# Fitting a helical minibinder to a mobilization protein

How do you cover a patch of greasy side chains when charged and polar groups lie all around it? Burying hydrocarbon is favorable, but a polar group stripped of water needs a new partner. That was the problem posed by this largely helical site on a mobilization protein from Pseudomonadota.

Here is the target sequence: MSEQKTRDSDPKSVARDPRERFVSLANSRVTAAIKQIRLVGNLANKKNYQYESEDALKIIRALQRELDELKEKFKGEEKSESTIFRL

And here is the starting minibinder, 65 residues long: LKEPIRELEKMIRTAYEIIAILEKLKARSGGAEAEGIQNLINSFYELIDALKQMRGRFREQKAAQ

Predicted starting complex, target first:
Amino acid sequence: MSEQKTRDSDPKSVARDPRERFVSLANSRVTAAIKQIRLVGNLANKKNYQYESEDALKIIRALQRELDELKEKFKGEEKSESTIFRL
Amino acid sequence: LKEPIRELEKMIRTAYEIIAILEKLKARSGGAEAEGIQNLINSFYELIDALKQMRGRFREQKAAQ
């Protein structure tokens, strides 16, 4: 059980274990994505920005497509595990 | 039309579905990994809040017209 306080400041050494690496990268990437989505949401203000409803719909559809794909990627892995268990 | 509002409602539902999948991943995890997945679940609740805020802005714009 070694002391590792200095490694906390090194983002590249955060996780080498695949599970810890997944959790670390997923958290940081989702946090960053949500921040950008909030900034995009601030554009929904016709007093400050000129846009058509079609422009807003295109933006929202693009985000929805990415979210659906994320869901399907994780859902597909879960189905594969369930199928293996049944047989 | 209410297309932006309907699309935002679809996104909110999809985000809840992703949370359900992450709950299953958390259940197969232990200790620190489970806590990390809980943080990820919490981030998706923040996404839902942002989507609801966007939906509210479109609702206000429609009511003003």

Every structure and binding outcome here was computed, with nothing measured. We will compare each mutant with its parent, the best design up to that point.

## 1. p.Met11Leu

For p.Met11Leu, the predicted binding outlook was positive. The starting design could not be placed reliably on the target, whereas Leu11, in the binder's first helix, nestled against target Leu63, Gln64 and Leu67, with a backbone hydrogen bond to Gln64. Leucine is branched and less flexible than methionine, which may have suited this leucine-rich patch. This mutant became the parent.

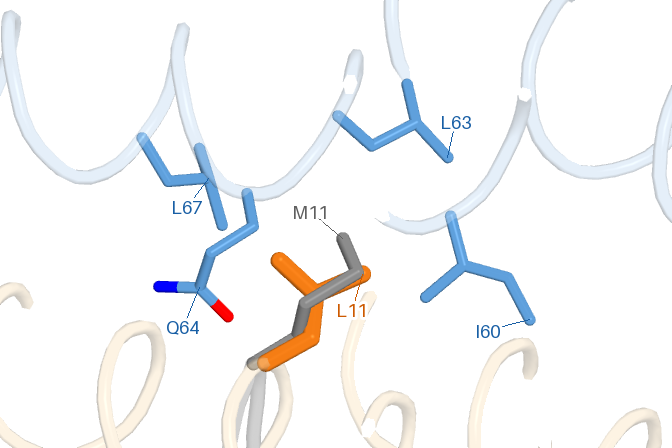
The p.Met11Leu site, with the old side chain gray, the new one orange, and target Ile60, Leu63, Gln64 and Leu67 blue. Only one of the repeated predictions is pictured each time, with dashes for its possible hydrogen bonds; the text counts only contacts that most of the models share.

## 2. p.Pro4Tyr

The mutation p.Pro4Tyr left the design a weaker predicted binder. Near the start of the first helix, Pro4 had rested against target Leu57; with tyrosine, the complex became uncertain. Perhaps the compact ring fitted where a large aromatic one could not. Proline stayed.

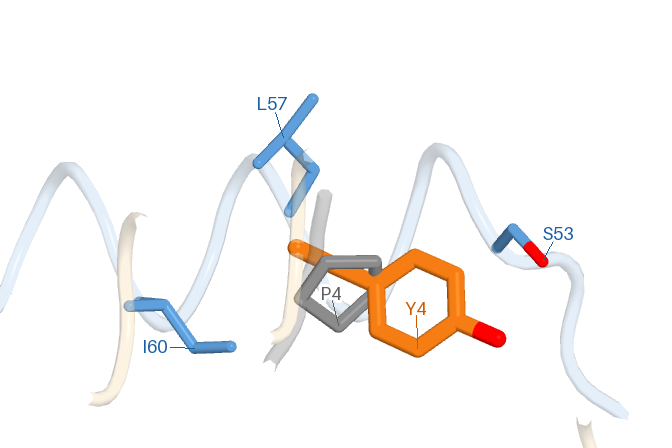
The p.Pro4Tyr site beside target Ser53, Leu57 and Ile60.

## 3. p.Gly36Asp

In our computational screen, p.Gly36Asp was predicted to weaken binding. Gly36, in the binder's second helix, had made a backbone hydrogen bond to target Asn27, and the mutant had no dependable placement. Such a close approach may have left little room for a charged side chain. Glycine was retained.

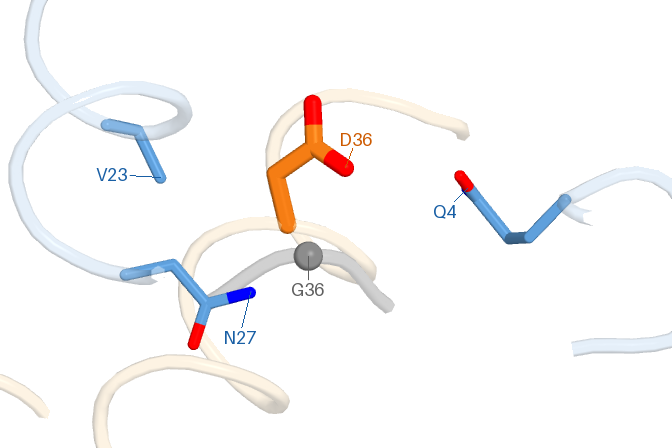
The p.Gly36Asp site with target Gln4, Val23 and Asn27.

## 4. p.Glu46Tyr

After p.Glu46Tyr, modelled binding was tentatively unchanged. Glu46, on the second helix, had only grazed target Arg38, while tyrosine lay against it and formed a hydrogen bond. Why no gain? Possibly the new contacts merely made up for losing a negative charge near arginine. The parent stood.

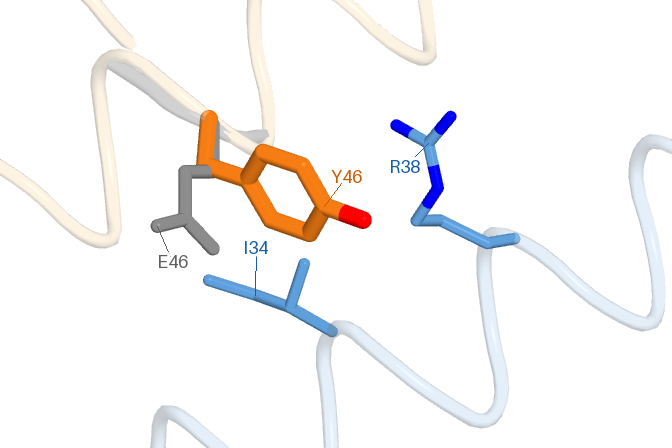
The p.Glu46Tyr site with target Ile34 and Arg38.

## 5. p.Leu11Met, p.Ser29Ala and p.Ala32Ser

Together, p.Leu11Met, p.Ser29Ala and p.Ala32Ser had a negative predicted binding outlook. The binder gave up the leucine that met target Leu63, Gln64 and Leu67, and its placement became uncertain again. Neither its loop residue Ser29 nor its second-helix Ala32 had touched the target consistently. Given the first mutant, I would suspect the methionine, although the other mutations were not tested separately. None was kept.

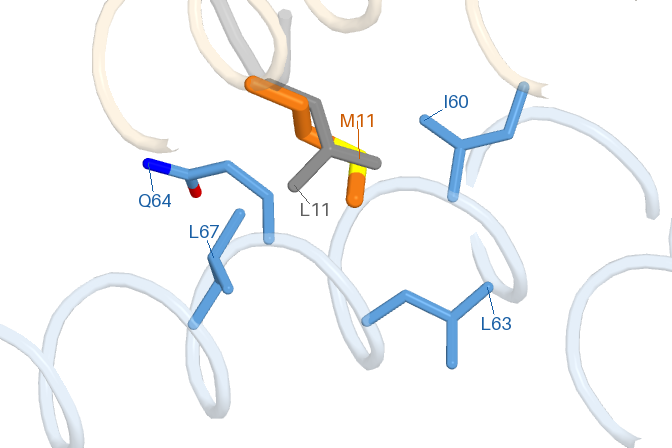
The p.Leu11Met site with target Ile60, Leu63, Gln64 and Leu67.

## 6. p.Leu8Thr, p.Ile37Leu and p.Arg57Trp

Combining p.Leu8Thr, p.Ile37Leu and p.Arg57Trp left us with a far stronger predicted binder. In the first helix, Thr8 surrendered most of leucine's contact with target Ile60. In the second, Leu37 settled against target Val23, which isoleucine had only brushed. Arg57 had skimmed target Gly41, Asn42 and Ala44; tryptophan covered these and Asn45.

Elsewhere, binder Lys10 gained contact with target Gln64, and binder Ile21 and Leu22 with target Phe74. A flat ring plausibly suited the shallow surface around glycine and alanine, but we cannot credit any one mutation. All three passed into the new parent.

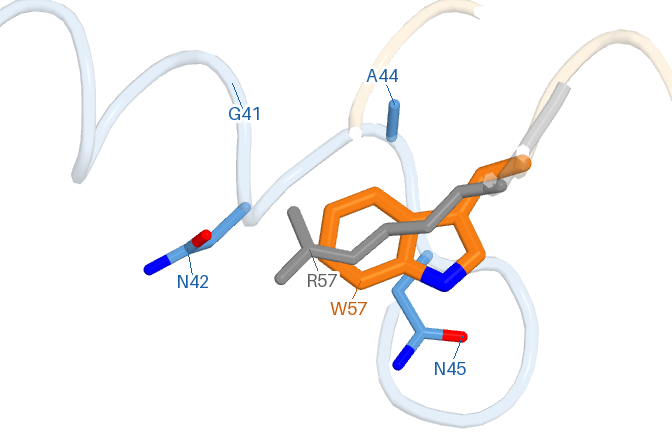
The p.Arg57Trp site with target Gly41, Asn42, Ala44 and Asn45.

## 7. p.Ile21Trp, p.Asn39Leu and p.Leu47Met

Our screen predicted that p.Ile21Trp, p.Asn39Leu and p.Leu47Met would leave binding about the same. Each binder position kept its target partners: Phe74 and Lys75 for position 21, faintly Asn27 for 39, and Ile34, Ile37 and Leu67 for 47. Binder Glu7 gained contact with target Ile60, but binder Leu22 and Leu37 lost packing, and binder Arg28 lost a salt bridge to target Glu81. The new side chains seemed to do much the same jobs, and were not adopted.

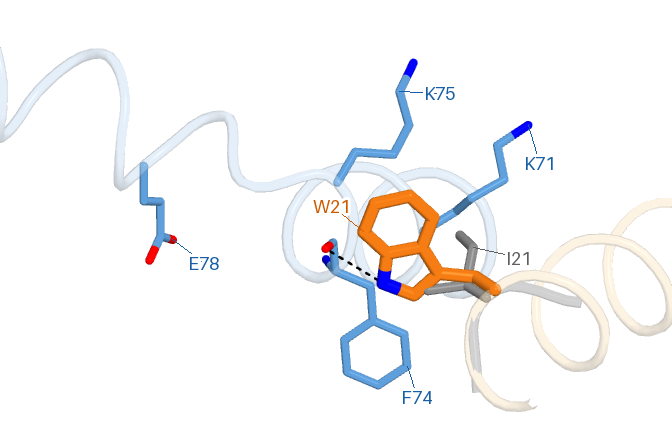
The p.Ile21Trp site with target Lys71, Phe74, Lys75 and Glu78.

## 8. p.Leu11Pro

Binding after p.Leu11Pro was sharply reduced, at least as modelled. Proline touched target Ile60 in place of Leu63, Gln64 and Leu67, and the backbone hydrogen bond disappeared. New contacts, including a salt bridge from binder Glu7 to target Arg61, did not compensate. Proline lacks both leucine's reach and a backbone amide hydrogen, so it probably disturbed the helix as well as the packing. Leucine stayed.

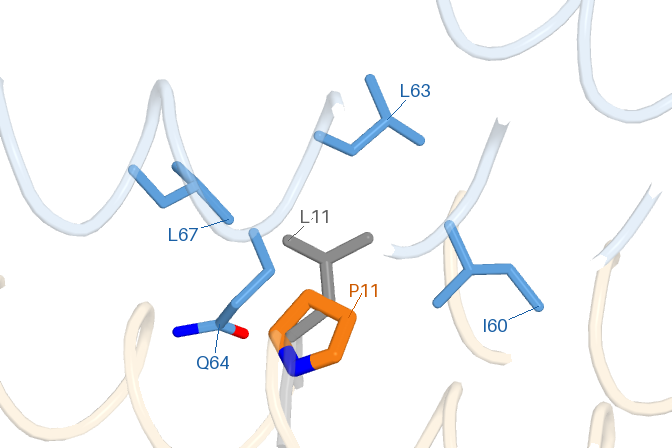
The p.Leu11Pro site with target Ile60, Leu63, Gln64 and Leu67.

## 9. p.Trp57Tyr

The computed binding outlook for p.Trp57Tyr was positive. Tyrosine kept contact with target Ala44 and Asn45 while releasing Gly41 and Asn42. Binder Gln53 gained a hydrogen bond to target Arg38, although binder Lys10 lost its contact with target Gln64. Notice that the smaller ring covered less and still did better, perhaps by letting the second helix sit more comfortably. This mutant became the parent.

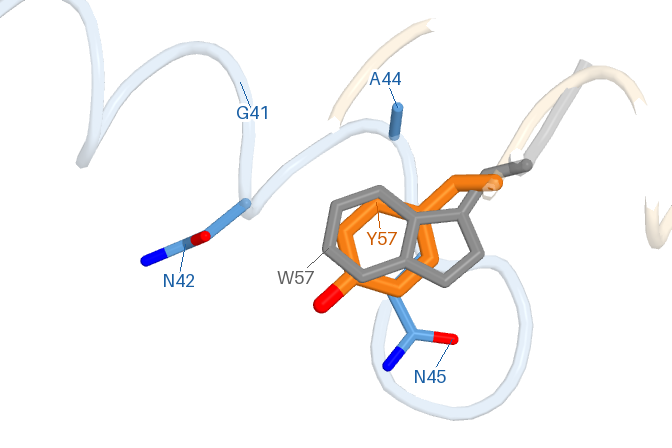
The p.Trp57Tyr site with target Gly41, Asn42, Ala44 and Asn45.

## 10. p.Glu46Trp, p.Leu47Val and p.Met54Gln

The set p.Glu46Trp, p.Leu47Val and p.Met54Gln left a far weaker predicted binder, with no trustworthy arrangement on the target. Along the parent's second helix, Glu46 had made a backbone hydrogen bond to target Arg38, Leu47 had met target Ile34, Ile37 and Leu67, and Met54 had covered target Gly41. Shortening one hydrophobic side chain and making another polar may have undermined that face, though the effects could not be separated. All were discarded.

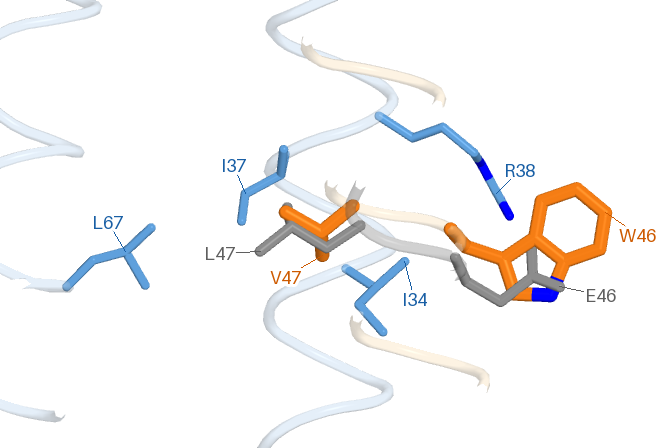
The p.Leu47Val and p.Glu46Trp sites with target Ile34, Ile37, Arg38 and Leu67.

## 11. p.Arg28Tyr, p.Leu47Tyr and p.Tyr57Gln

In the screen, p.Arg28Tyr, p.Leu47Tyr and p.Tyr57Gln were predicted to weaken binding greatly, and the complex became ill defined. Binder Arg28 had scarcely reached target Glu78, but binder Leu47 had occupied the hydrophobic patch around target Ile34 and Ile37, and binder Tyr57 had covered target Ala44 and Asn45. Crowding at 47 and losing the ring at 57 were both plausible causes. The parent stood.

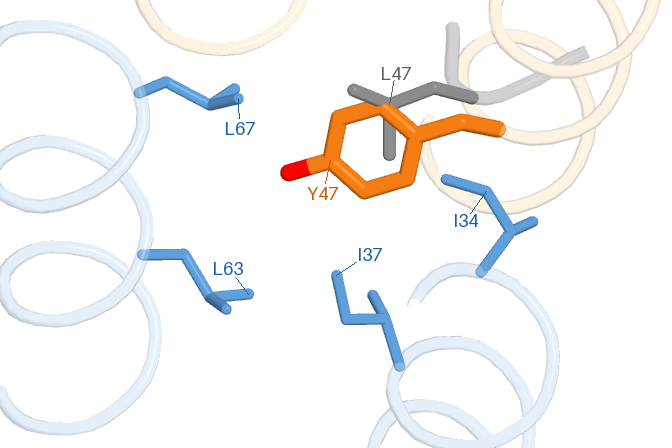
The p.Leu47Tyr site with target Ile34, Ile37, Leu63 and Leu67.

## 12. p.Glu33Trp

After p.Glu33Trp, computed binding was tentatively reduced. Both side chains, early in the second helix, leaned on target Arg19, so the contacts alone did not explain the drop. Glutamate's negative charge may have complemented arginine better, and it was retained.

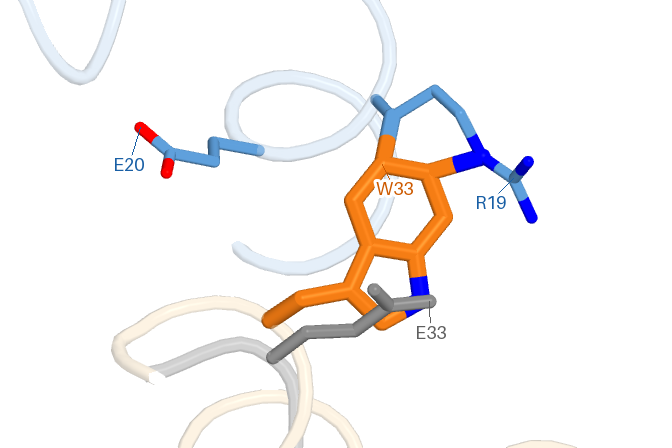
The p.Glu33Trp site with target Arg19 and Glu20.

## 13. p.Ile21Leu

For p.Ile21Leu, the predicted binding outlook was neutral. This first-helix position kept target Phe74 and Lys75 but lost Lys71. Meanwhile, binder Lys10 and Met54 picked up target Gln64 and Ile60, respectively. Either hydrophobic isomer seemed adequate here, and the parent kept isoleucine.

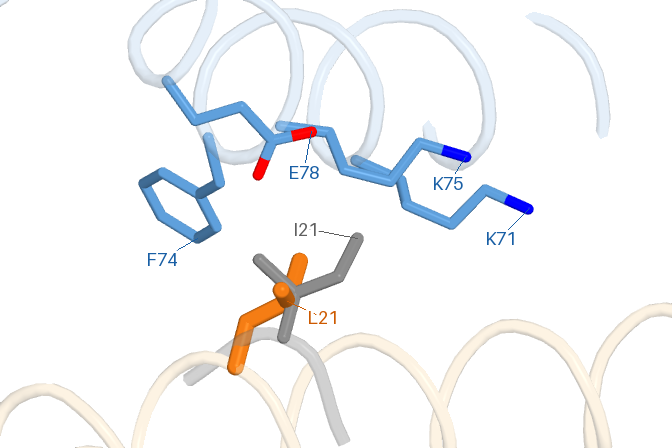
The p.Ile21Leu site with target Lys71, Phe74, Lys75 and Glu78.

## 14. p.Leu40Met, p.Ser43Tyr and p.Gln61Asp

The second-helix mutations p.Leu40Met, p.Ser43Tyr and p.Gln61Asp left a predicted binder about as good as its parent. Met40 kept target Val30 and traded Ala26 for Phe74. Tyr43 pressed against target Asn27, Val30 and Ile34, where serine had made only glancing contacts, and Asp61 added a salt bridge to its contact with target Lys46. The cost of removing water from polar groups may have offset these gains. None was carried forward.

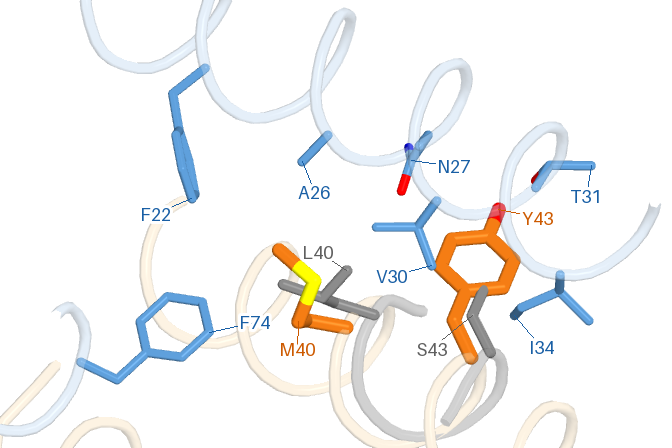
The p.Leu40Met and p.Ser43Tyr sites with target residues including Ala26, Asn27, Val30, Ile34 and Phe74.

## 15. p.Ala15Arg

Our screen predicted that p.Ala15Arg would weaken binding severely. Ala15, in the first helix, had made only slight contact with target Leu67, yet with arginine no reliable complex emerged. A light contact need not mean spare room: a long, charged side chain probably could not be accommodated beside this hydrophobic surface. Alanine stayed.

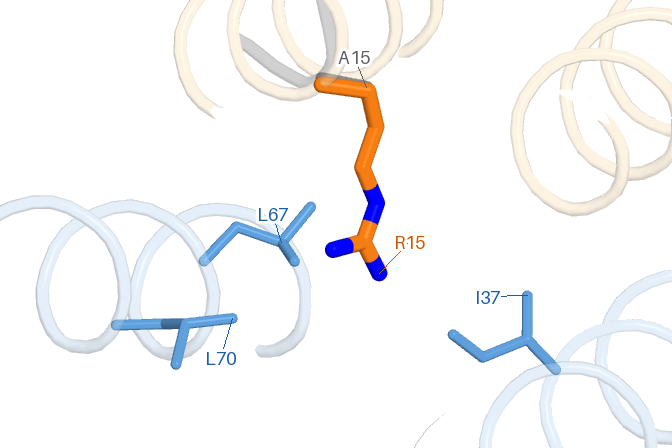
The p.Ala15Arg site with target Ile37, Leu67 and Leu70.

## 16. p.Leu37Tyr

Modelled binding after p.Leu37Tyr was unchanged, tentatively. In this parent, binder Leu37 only brushed target Phe22, and tyrosine found no consistent partner. The first helix gained contacts with target Ile60 and Glu77 while losing one with Leu70. Binder position 37 therefore looked peripheral, and the parent was retained.

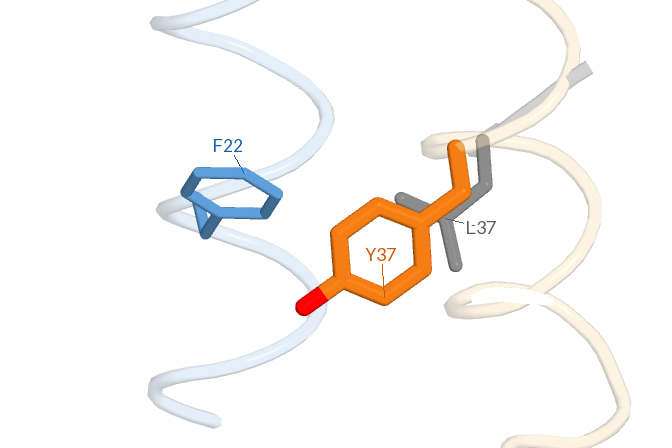
The p.Leu37Tyr site with target Phe22.

## 17. p.Ile18Gln, p.Ala50Gln and p.Tyr57Gln

With p.Ile18Gln, p.Ala50Gln and p.Tyr57Gln, the predicted binding outlook was strongly negative. In the parent, Ile18 had lain against target Leu67, Leu70 and Lys71, binder Ala50 against target Arg38, and binder Tyr57 against target Ala44 and Asn45. The mutant could not be positioned with confidence. Flexible, polar glutamines were presumably poor substitutes for that packing, although no single one could be blamed. All three were dropped.

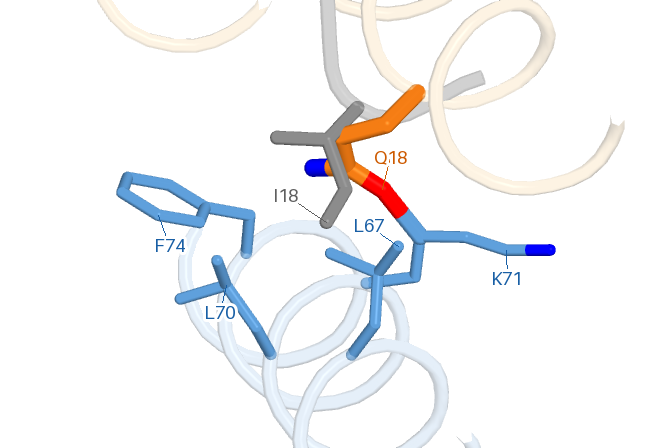
The p.Ile18Gln site with target Leu67, Leu70, Lys71 and Phe74.

## 18. p.Met54Trp

The mutation p.Met54Trp left the design a much weaker predicted binder. Methionine had rested on target Gly41; tryptophan also reached target Ile37, Val40, Ile59, Ile60 and Leu63. However, binder Ile18 lost contact with target Leu70, and binder Gln53 lost its hydrogen bond to target Arg38. The bulky ring may have wedged itself in at the expense of the wider fit. Methionine stayed.

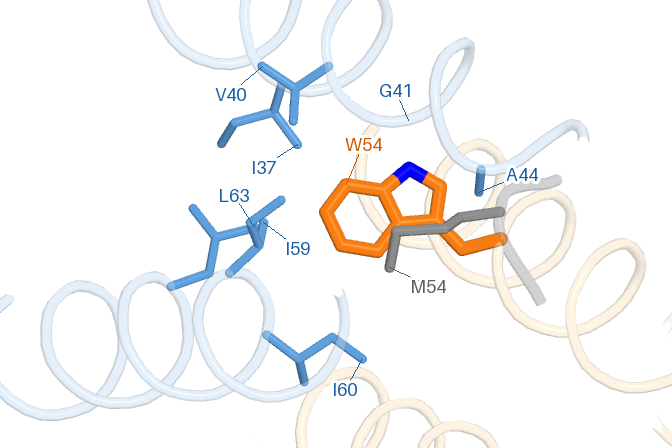
The p.Met54Trp site with target Ile37, Val40, Gly41, Ala44, Ile59, Ile60 and Leu63.

## What the predictions favored

The best design overall was mutant 9, which differed from the start by p.Leu8Thr, p.Met11Leu, p.Ile37Leu and p.Arg57Tyr. It had a confidently modelled interface and was predicted to bind far better than the starting design.

Here is its sequence: LKEPIRETEKLIRTAYEIIAILEKLKARSGGAEAEGLQNLINSFYELIDALKQMRGYFREQKAAQ

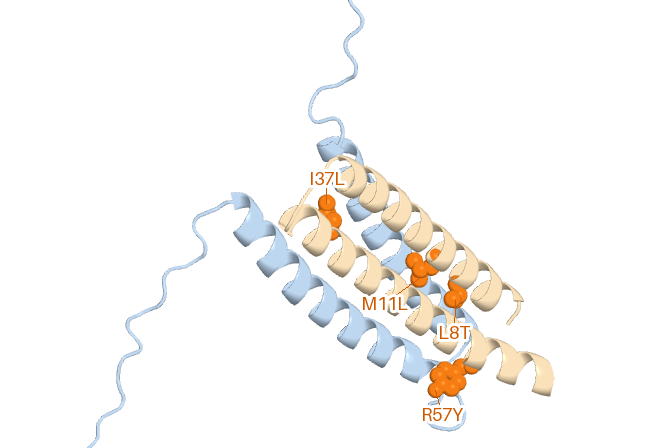
The final complex, with the target pale blue, the binder pale orange, and side chains that differ from the start as orange spheres.

So what did this target want? The predictions favored two helices presenting a closely fitted hydrophobic face. On the first, Leu11 met target Leu63, Gln64 and Leu67, and Ile18 and Ile21 extended the packing toward target Leu70 and Phe74. On the second, Leu47 met target Ile34, Ile37 and Leu67, flexible Met54 covered target Gly41, and aromatic Tyr57 and Phe58 gathered around target Ala44. At binder position 57, tyrosine was preferred to tryptophan.

Polar partners bordered that face: binder Thr14, Glu17, Glu33 and Gln53 met target Gln64, Lys71, Arg19 and Arg38, respectively. Of these, only Glu33 was tested, and it fared better than tryptophan.

The predictions also favored keeping binder Pro4, Ala15 and Gly36 compact, while positions 21 and 37 allowed some variety. They argued against methionine or proline at 11, tryptophan at 54, and combinations that put polar groups into the hydrophobic face. Above all, they gave no reason to add bulk merely to make more contacts.